Researcher: The target is a periplasmic heavy metal sensor from Campylobacter iguaniorum: MRIFIIFFMLFAFAFGDGHKYKHKYIYNNDLSFLDLSQNQQEEIKNILKNYSKKLKHLRELKDDIEDEKEDLFEESEFDKDKFIELQTDYEMTLLSLQAELLAQIHAVLDKKQRKQLSKNLEHWNIR

The starting nanobody, numbered sequentially along its chain, is: QVQLQESGGGLVQPGGSLRLSCAASGSFFLFIKMGWYRQAPGKQRELVAAINRRESTNYADSVKGRFTISRDNAKNTVYLQMNSLKPEDTAVYYCTARDFVTDDQYWGQGTQVTVSS

Structure prediction before any mutation:
């Protein structure tokens, strides 16, 4: 419910908040236009499968972090540094997971394929 | 570039207690699972205790009820409270952490625990 309509910004075509924009672009991109060999297809399939598992687990960790932030707000004094730390840990982990995905895909692709994919990266680099 | 620093080992009498600490430093990674392994002379390294970020724990049968693992996520630190120590617990204890993003496994240098009269 909370992830509908408002989150269909110019740079995403799926439901969700801002981090789902990035997930949607990467997760939903079709790579068939790259003329992947059968070995490349199998490698990328496994990479995307592992990424999907880690993304699901990261969402579960996000729920825990949000609970910690709620507890933080209930304290008699609000610790701004702790709040920033919790959010930064989540955001940096998500970015690192996305960078690792791209690094693994990059290692599978040849020079021509990397060039063909690079235009999609421009859409993912919008902040 | 992750470094694990153990502390708290030493010599203790049977029935005594020790508390091991392991602090992780380095990059911005979430360590989903941290834990302790031990290796006695002439034996293979074995799991002692592990804890995930949600604080779900796993213990070797030989230490259940005597050892308690805990973690401080804000400090990326894991602790092992070892009670009712036996001579059989004598070993080098190694801290370990698994990087969530890369699945890389990191190990500390180890800390000696000796249980002897």
């Amino acid at each position: 419910m909370r992830i509908f309509i408002i989150f269909f910004m110019l740079f995403a075509f799926a439901f969700g908040d801002g981090h789902k924009y990035k997930h949607k672009y990467i997760y939903n991109n079709d790579l068939s236009f790259l003329d992947l060999s059968q070995n490349q297809q199998e490698e990328i399939k496994n990479i995307l499968k592992n990424y999907s598992k880690k993304l699901k687990h990261l969402r579960e960790l996000k729920d825990d972090i949000e609970d910690e932030k709620e507890d933080l707000f209930e304290e008699s004094e609000f610790d701004k540094d702790k709040f920033i730390e919790l959010q930064t840990d989540y955001e940096m982990t998500l970015l690192s997971l996305q960078a690792e995905l791209l690094a693994q895909i990059h290692a599978v692709l040849d020079k021509k394929q990397r060039k063909q994919l690079s235009k999609n990266l421009e859409h993912w680099n919008i902040r | 570039q992750v470094q694990l620093q153990e502390s708290g080992g030493g010599l203790v009498q049977p029935g005594g207690s020790l508390r091991l600490s392991c602090a992780a430093s380095g990059s911005f990674f979430l360590f989903i699972k941290m834990g302790w392994y031990r290796q006695a002379p002439g034996k293979q390294r074995e799991l002692v205790a592990a804890i995930n970020r949600r604080e779900s724990t796993n213990y070797a049968d030989s230490v259940k009820g005597r050892f308690t693992i805990s973690r401080d996520n804000a400090k990326n630190t894991v602790y092992l409270q070892m009670n009712s120590l036996k001579p059989e617990d004598t070993a080098v204890y190694y801290c370990t952490a698994r990087d969530f993003v890369t699945d890389d496994q990191y190990w500390g240098q180890g800390t000696q625990v000796t249980v002897s009269s």

Modeller: Every structure and binding outcome we discuss is a computational prediction, not a measurement.

Researcher: The first round makes two replacements in the binder's CDR1, Leu30→Thr and Ile32→Met. Is binding diminished?

Modeller: No, predicted binding is about the same, so the start remains the baseline. It has no reliable pose for comparison. In the variant, Thr30 hydrogen-bonds to and rests against target Asp89, while Met32 finds no lasting contact.

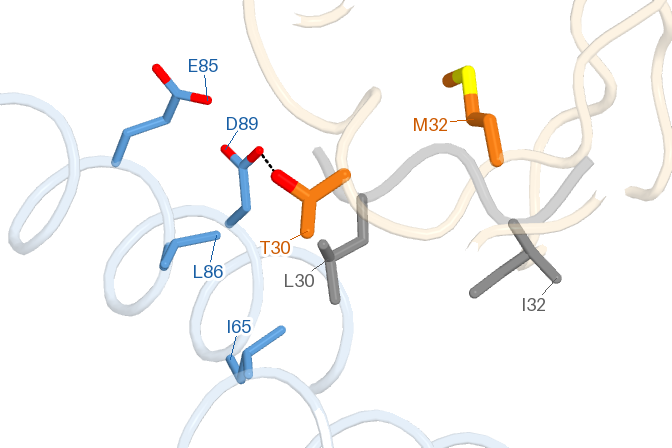
Leu30→Thr and Ile32→Met near target Leu86 and Asp89, with old side chains gray, new ones orange and target residues blue. Dashes in these pictures mark polar contacts in a single prediction; the text goes by what most predictions agree on, which may be fewer bonds.

Researcher: In which direction does Leu30→Arg push binding?

Modeller: Upward, in the prediction, and this becomes the baseline. A defined pose emerges, with Arg30 lying against target Thr93 and hydrogen-bonding to Ser96. Its long, polar-tipped side chain probably suits these hydroxyl-bearing residues better than leucine does.

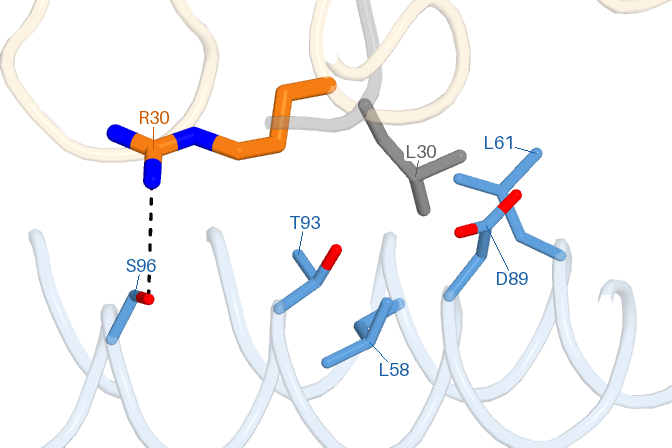
Leu30→Arg with target Thr93 and Ser96.

Researcher: Would Arg53→Tyr, in CDR2, count as affinity-maturing?

Modeller: No, computed affinity stays flat, and the baseline stands. Tyrosine packs against target Leu61 just as arginine does, while the binder's Phe29 loses touch with target Leu58 and Tyr90.

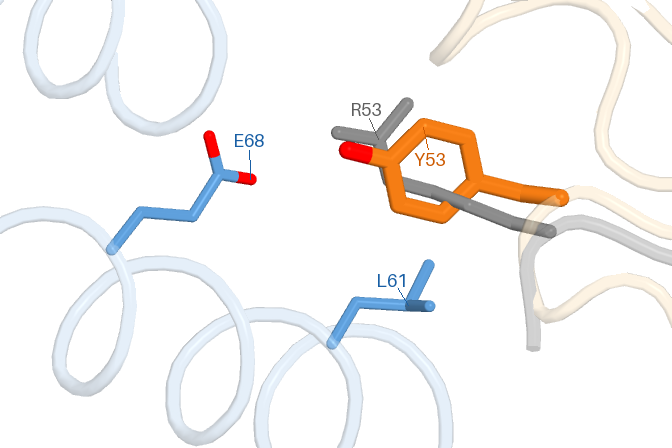
Arg53→Tyr with target Leu61 and Glu68.

Researcher: Any binding penalty from Phe29→Trp in CDR1?

Modeller: Yes, a predicted penalty, so we keep phenylalanine. It nestles among target Leu58, Leu61, Ile65, Asp89, Tyr90 and Thr93, whereas the tryptophan variant has no dependable pose. The larger ring may not fit this largely hydrophobic patch.

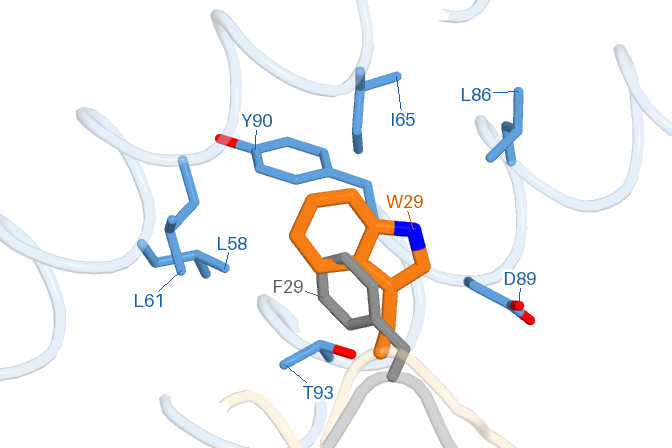
Phe29→Trp with target Leu58, Leu61, Ile65 and Tyr90.

Researcher: Is binding diminished with Phe29→Leu, Arg53→Tyr and, in CDR3, Asp104→Arg together?

Modeller: No, it is predicted to be enhanced, and all three enter the baseline. The smaller Leu29 keeps phenylalanine's partners except target Leu58. Tyr53 takes over the packing on target Leu61, and neither side chain at binder position 104 makes steady contact. We can't single out one replacement for credit here.

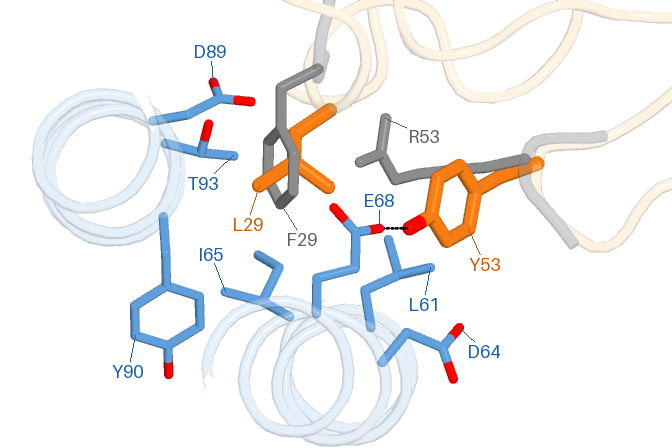
Phe29→Leu and Arg53→Tyr with target Leu61, Ile65 and Tyr90.

Researcher: Which way does Tyr53→Asn push binding?

Modeller: Downward, by the prediction, so tyrosine stays. Asparagine only grazes target Leu61, probably being too short and polar to cover it as the ring does. The binder's Phe28 gains contact with target Asp89, apparently without compensating.

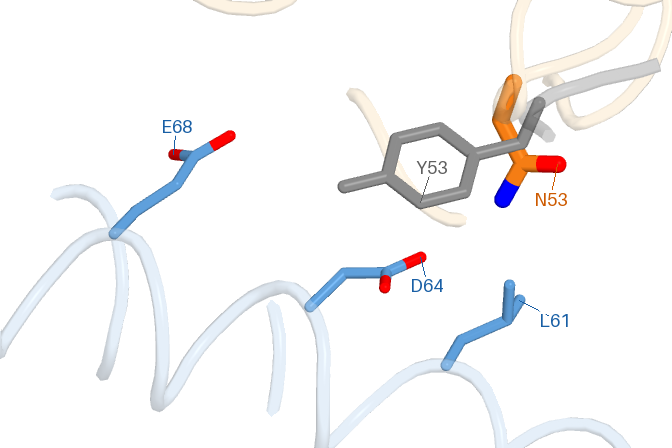
Tyr53→Asn with target Leu61, Asp64 and Glu68.

Researcher: Would the reversal, Tyr53→Arg, mature affinity?

Modeller: No, it erodes modelled affinity and is dropped. Arginine now has no stable contact where tyrosine meets target Leu61. The binder's Val101 also leaves target Leu97, though its Phe28 picks up target Ser96. Since the two side chains tied earlier, tyrosine's advantage seems to depend on the surrounding sequence.

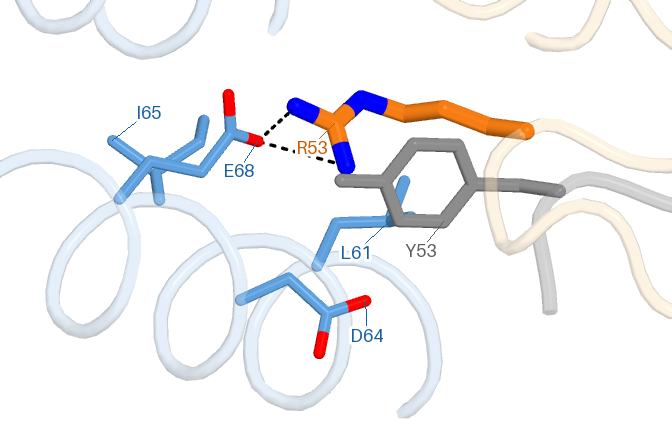
Tyr53→Arg with target Leu61, Asp64 and Glu68.

Researcher: Any penalty from Arg30→Tyr with Asp103→Ile in CDR3?

Modeller: Yes, a large predicted one, and neither is kept. In the baseline, Arg30 only brushes target Thr93 and Ser96, while Asp103 forms a salt bridge with target Lys54. The variant has no trustworthy pose. Losing that charge pair is a plausible cause, but the tyrosine could also contribute.

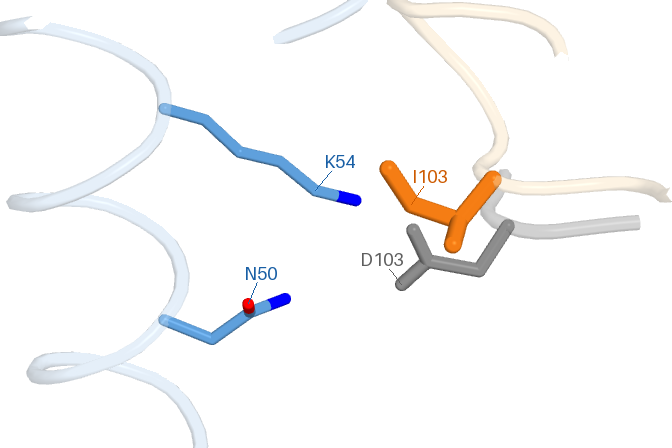
Asp103→Ile with target Asn50 and Lys54, the variant overlaid on the baseline pose.

Researcher: Is binding diminished in the Ile32→Asp variant?

Modeller: No, predicted binding is enhanced, giving a new baseline. Isoleucine hardly reaches target Leu61; aspartate packs against it and hydrogen-bonds to target His57, which likely favors an acceptor here. The binder's Phe28 also gains packing on target Glu85 and Asp89, and a backbone hydrogen bond to the latter.

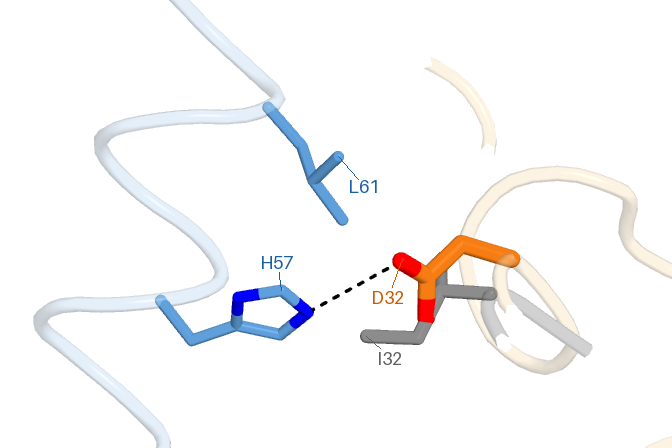
Ile32→Asp with target His57 and Leu61.

Researcher: In which direction does Phe100→Tyr, in CDR3, push binding?

Modeller: Sharply downward in the prediction, so phenylalanine stays. Both rings pack against target Lys54, His57 and Thr93, with a backbone hydrogen bond to Lys54, but tyrosine trades Leu58 for Leu61. Binder Asp32 loses target Leu61, and binder Val101 loses target Glu100. The added hydroxyl may be awkward among the leucines, though these shifts don't fully explain so large a drop.

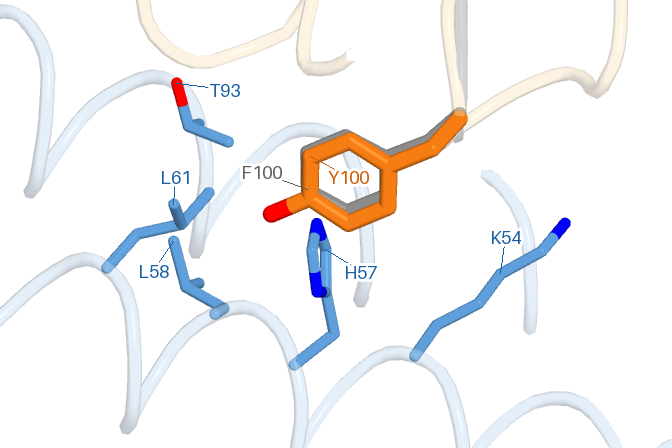
Phe100→Tyr with target Lys54, His57, Leu58 and Leu61.

Researcher: Would Arg54→Tyr, in CDR2, be affinity-maturing?

Modeller: No, computed affinity falls, and the baseline holds. Arginine lies along target Glu60 and Asp64, hydrogen-bonding to the former's backbone and forming a salt bridge with the latter. Tyrosine touches target His57 and hydrogen-bonds to Glu60, but lacks the positive charge this acidic patch seems to favor. Binder Tyr53 also loses a hydrogen bond to target Glu68, and binder Asp32 and Val101 lose packing.

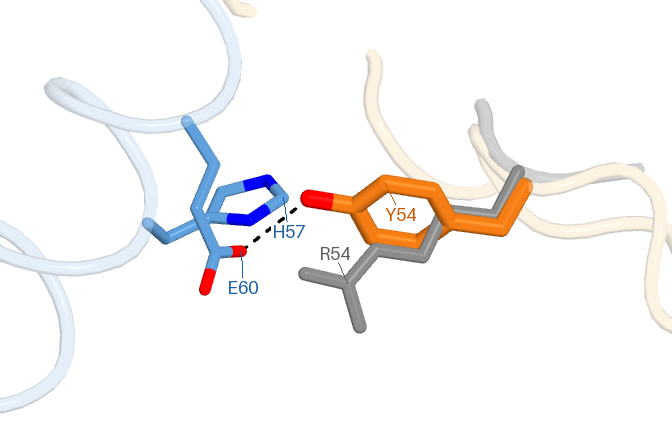
Arg54→Tyr with target His57 and Glu60.

Researcher: Any penalty from Arg54→Phe with neighboring Ser56→Asp?

Modeller: Yes, binding is predicted to suffer, so both are discarded. Phenylalanine rests on target Glu60 and Leu61 but cannot replace the salt bridge, and binder position 56 has no steady contact either way. Tyr53's bond to target Glu68 disappears again, along with some CDR1 packing.

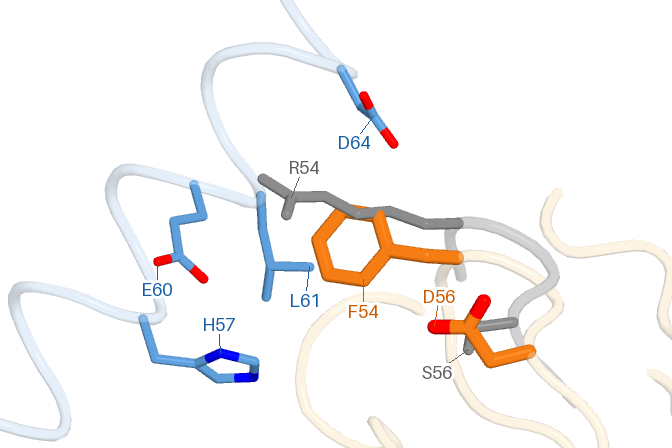
Arg54→Phe and Ser56→Asp with target Glu60, Leu61 and Asp64.

Researcher: Is binding diminished when Arg54→Phe comes with Lys33→Thr in CDR1?

Modeller: Yes, modelled binding is diminished, and the baseline is unchanged. Phe54 now meets only target His57, and neither side chain at binder position 33 engages the target consistently. Every variant lacking Arg54 loses the salt bridge and Tyr53's hydrogen bond, suggesting that arginine helps hold the loop in place.

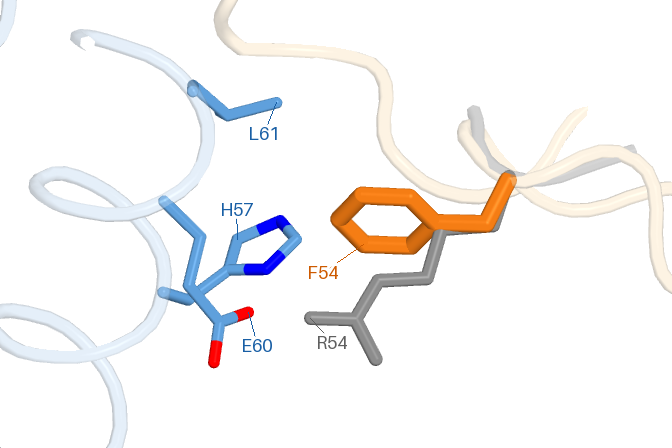
Arg54→Phe with target His57, Glu60 and Leu61.

Researcher: Which way do Phe28→Val in CDR1 and Glu55→Gly in CDR2 push binding?

Modeller: Upward, as predicted, and both join the baseline. Valine gives up phenylalanine's packing on target Glu85, Leu86 and Asp89 but keeps the backbone hydrogen bond to Asp89. Binder position 55 makes no steady contact before or after. The contacts don't explain the gain, and either replacement could be responsible.

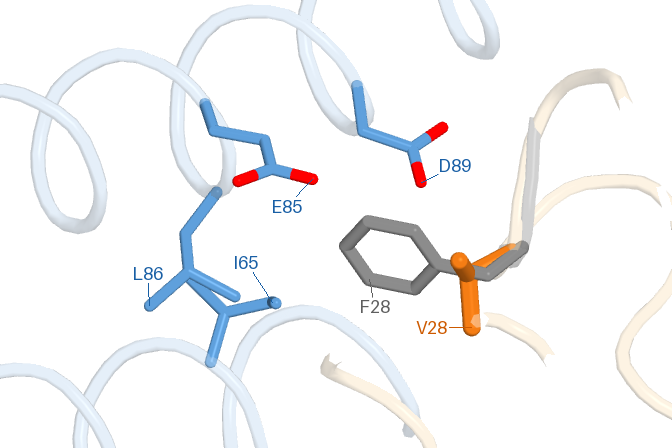
Phe28→Val with target Glu85, Leu86 and Asp89.

Researcher: Would Asp32→Thr mature affinity?

Modeller: No, it erodes predicted affinity, so aspartate stays. Threonine loses the hydrogen bond to target His57 and only skims Leu61, suggesting that a short hydroxyl cannot stand in for the carboxylate. Binder Tyr53 also loses target Asp64, and binder Phe100 loses target Leu61 and Thr93.

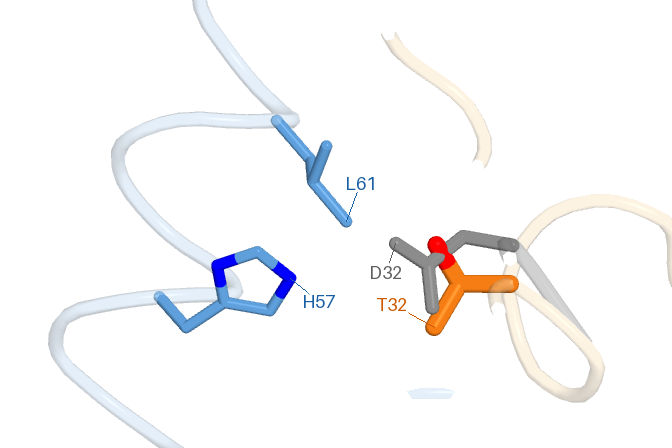
Asp32→Thr with target His57 and Leu61.

Researcher: Which design is best overall?

Modeller: The one carrying Phe28→Val, Phe29→Leu, Leu30→Arg, Ile32→Asp, Arg53→Tyr, Glu55→Gly and Asp104→Arg. It has a confidently modelled interface and is predicted to bind far better than the start: QVQLQESGGGLVQPGGSLRLSCAASGSVLRFDKMGWYRQAPGKQRELVAAINYRGSTNYADSVKGRFTISRDNAKNTVYLQMNSLKPEDTAVYYCTARDFVTDRQYWGQGTQVTVSS

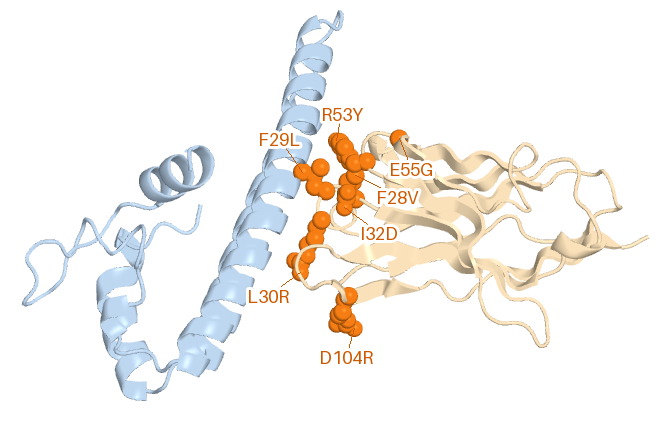
The final complex, with the target pale blue, the binder pale orange and side chains differing from the start as orange spheres.

Researcher: What does this target want from a binder?

Modeller: The predictions favor hydrophobic side chains of the right size on its helical face: binder Leu29 against target Leu61, Ile65 and Tyr90, Phe100 against target Leu58 and Leu61, and Val101 against target Leu97. Binder Tyr53 both covers target Leu61 and hydrogen-bonds to Glu68.

Around these, they favor matched polar partners. Binder Arg54 pairs with target Asp64, Asp103 with target Lys54, Asp32 with target His57, and Arg30 with target Ser96. Binder Ser27 and the backbone at positions 28 and 29 hydrogen-bond to target Asp89.

On the binder, they argue against tryptophan at 29, threonine at 32, asparagine or a return to arginine at 53, and aromatic rings at 54. Above all, they disfavor tyrosine at 100 and the combination of Tyr30 with Ile103.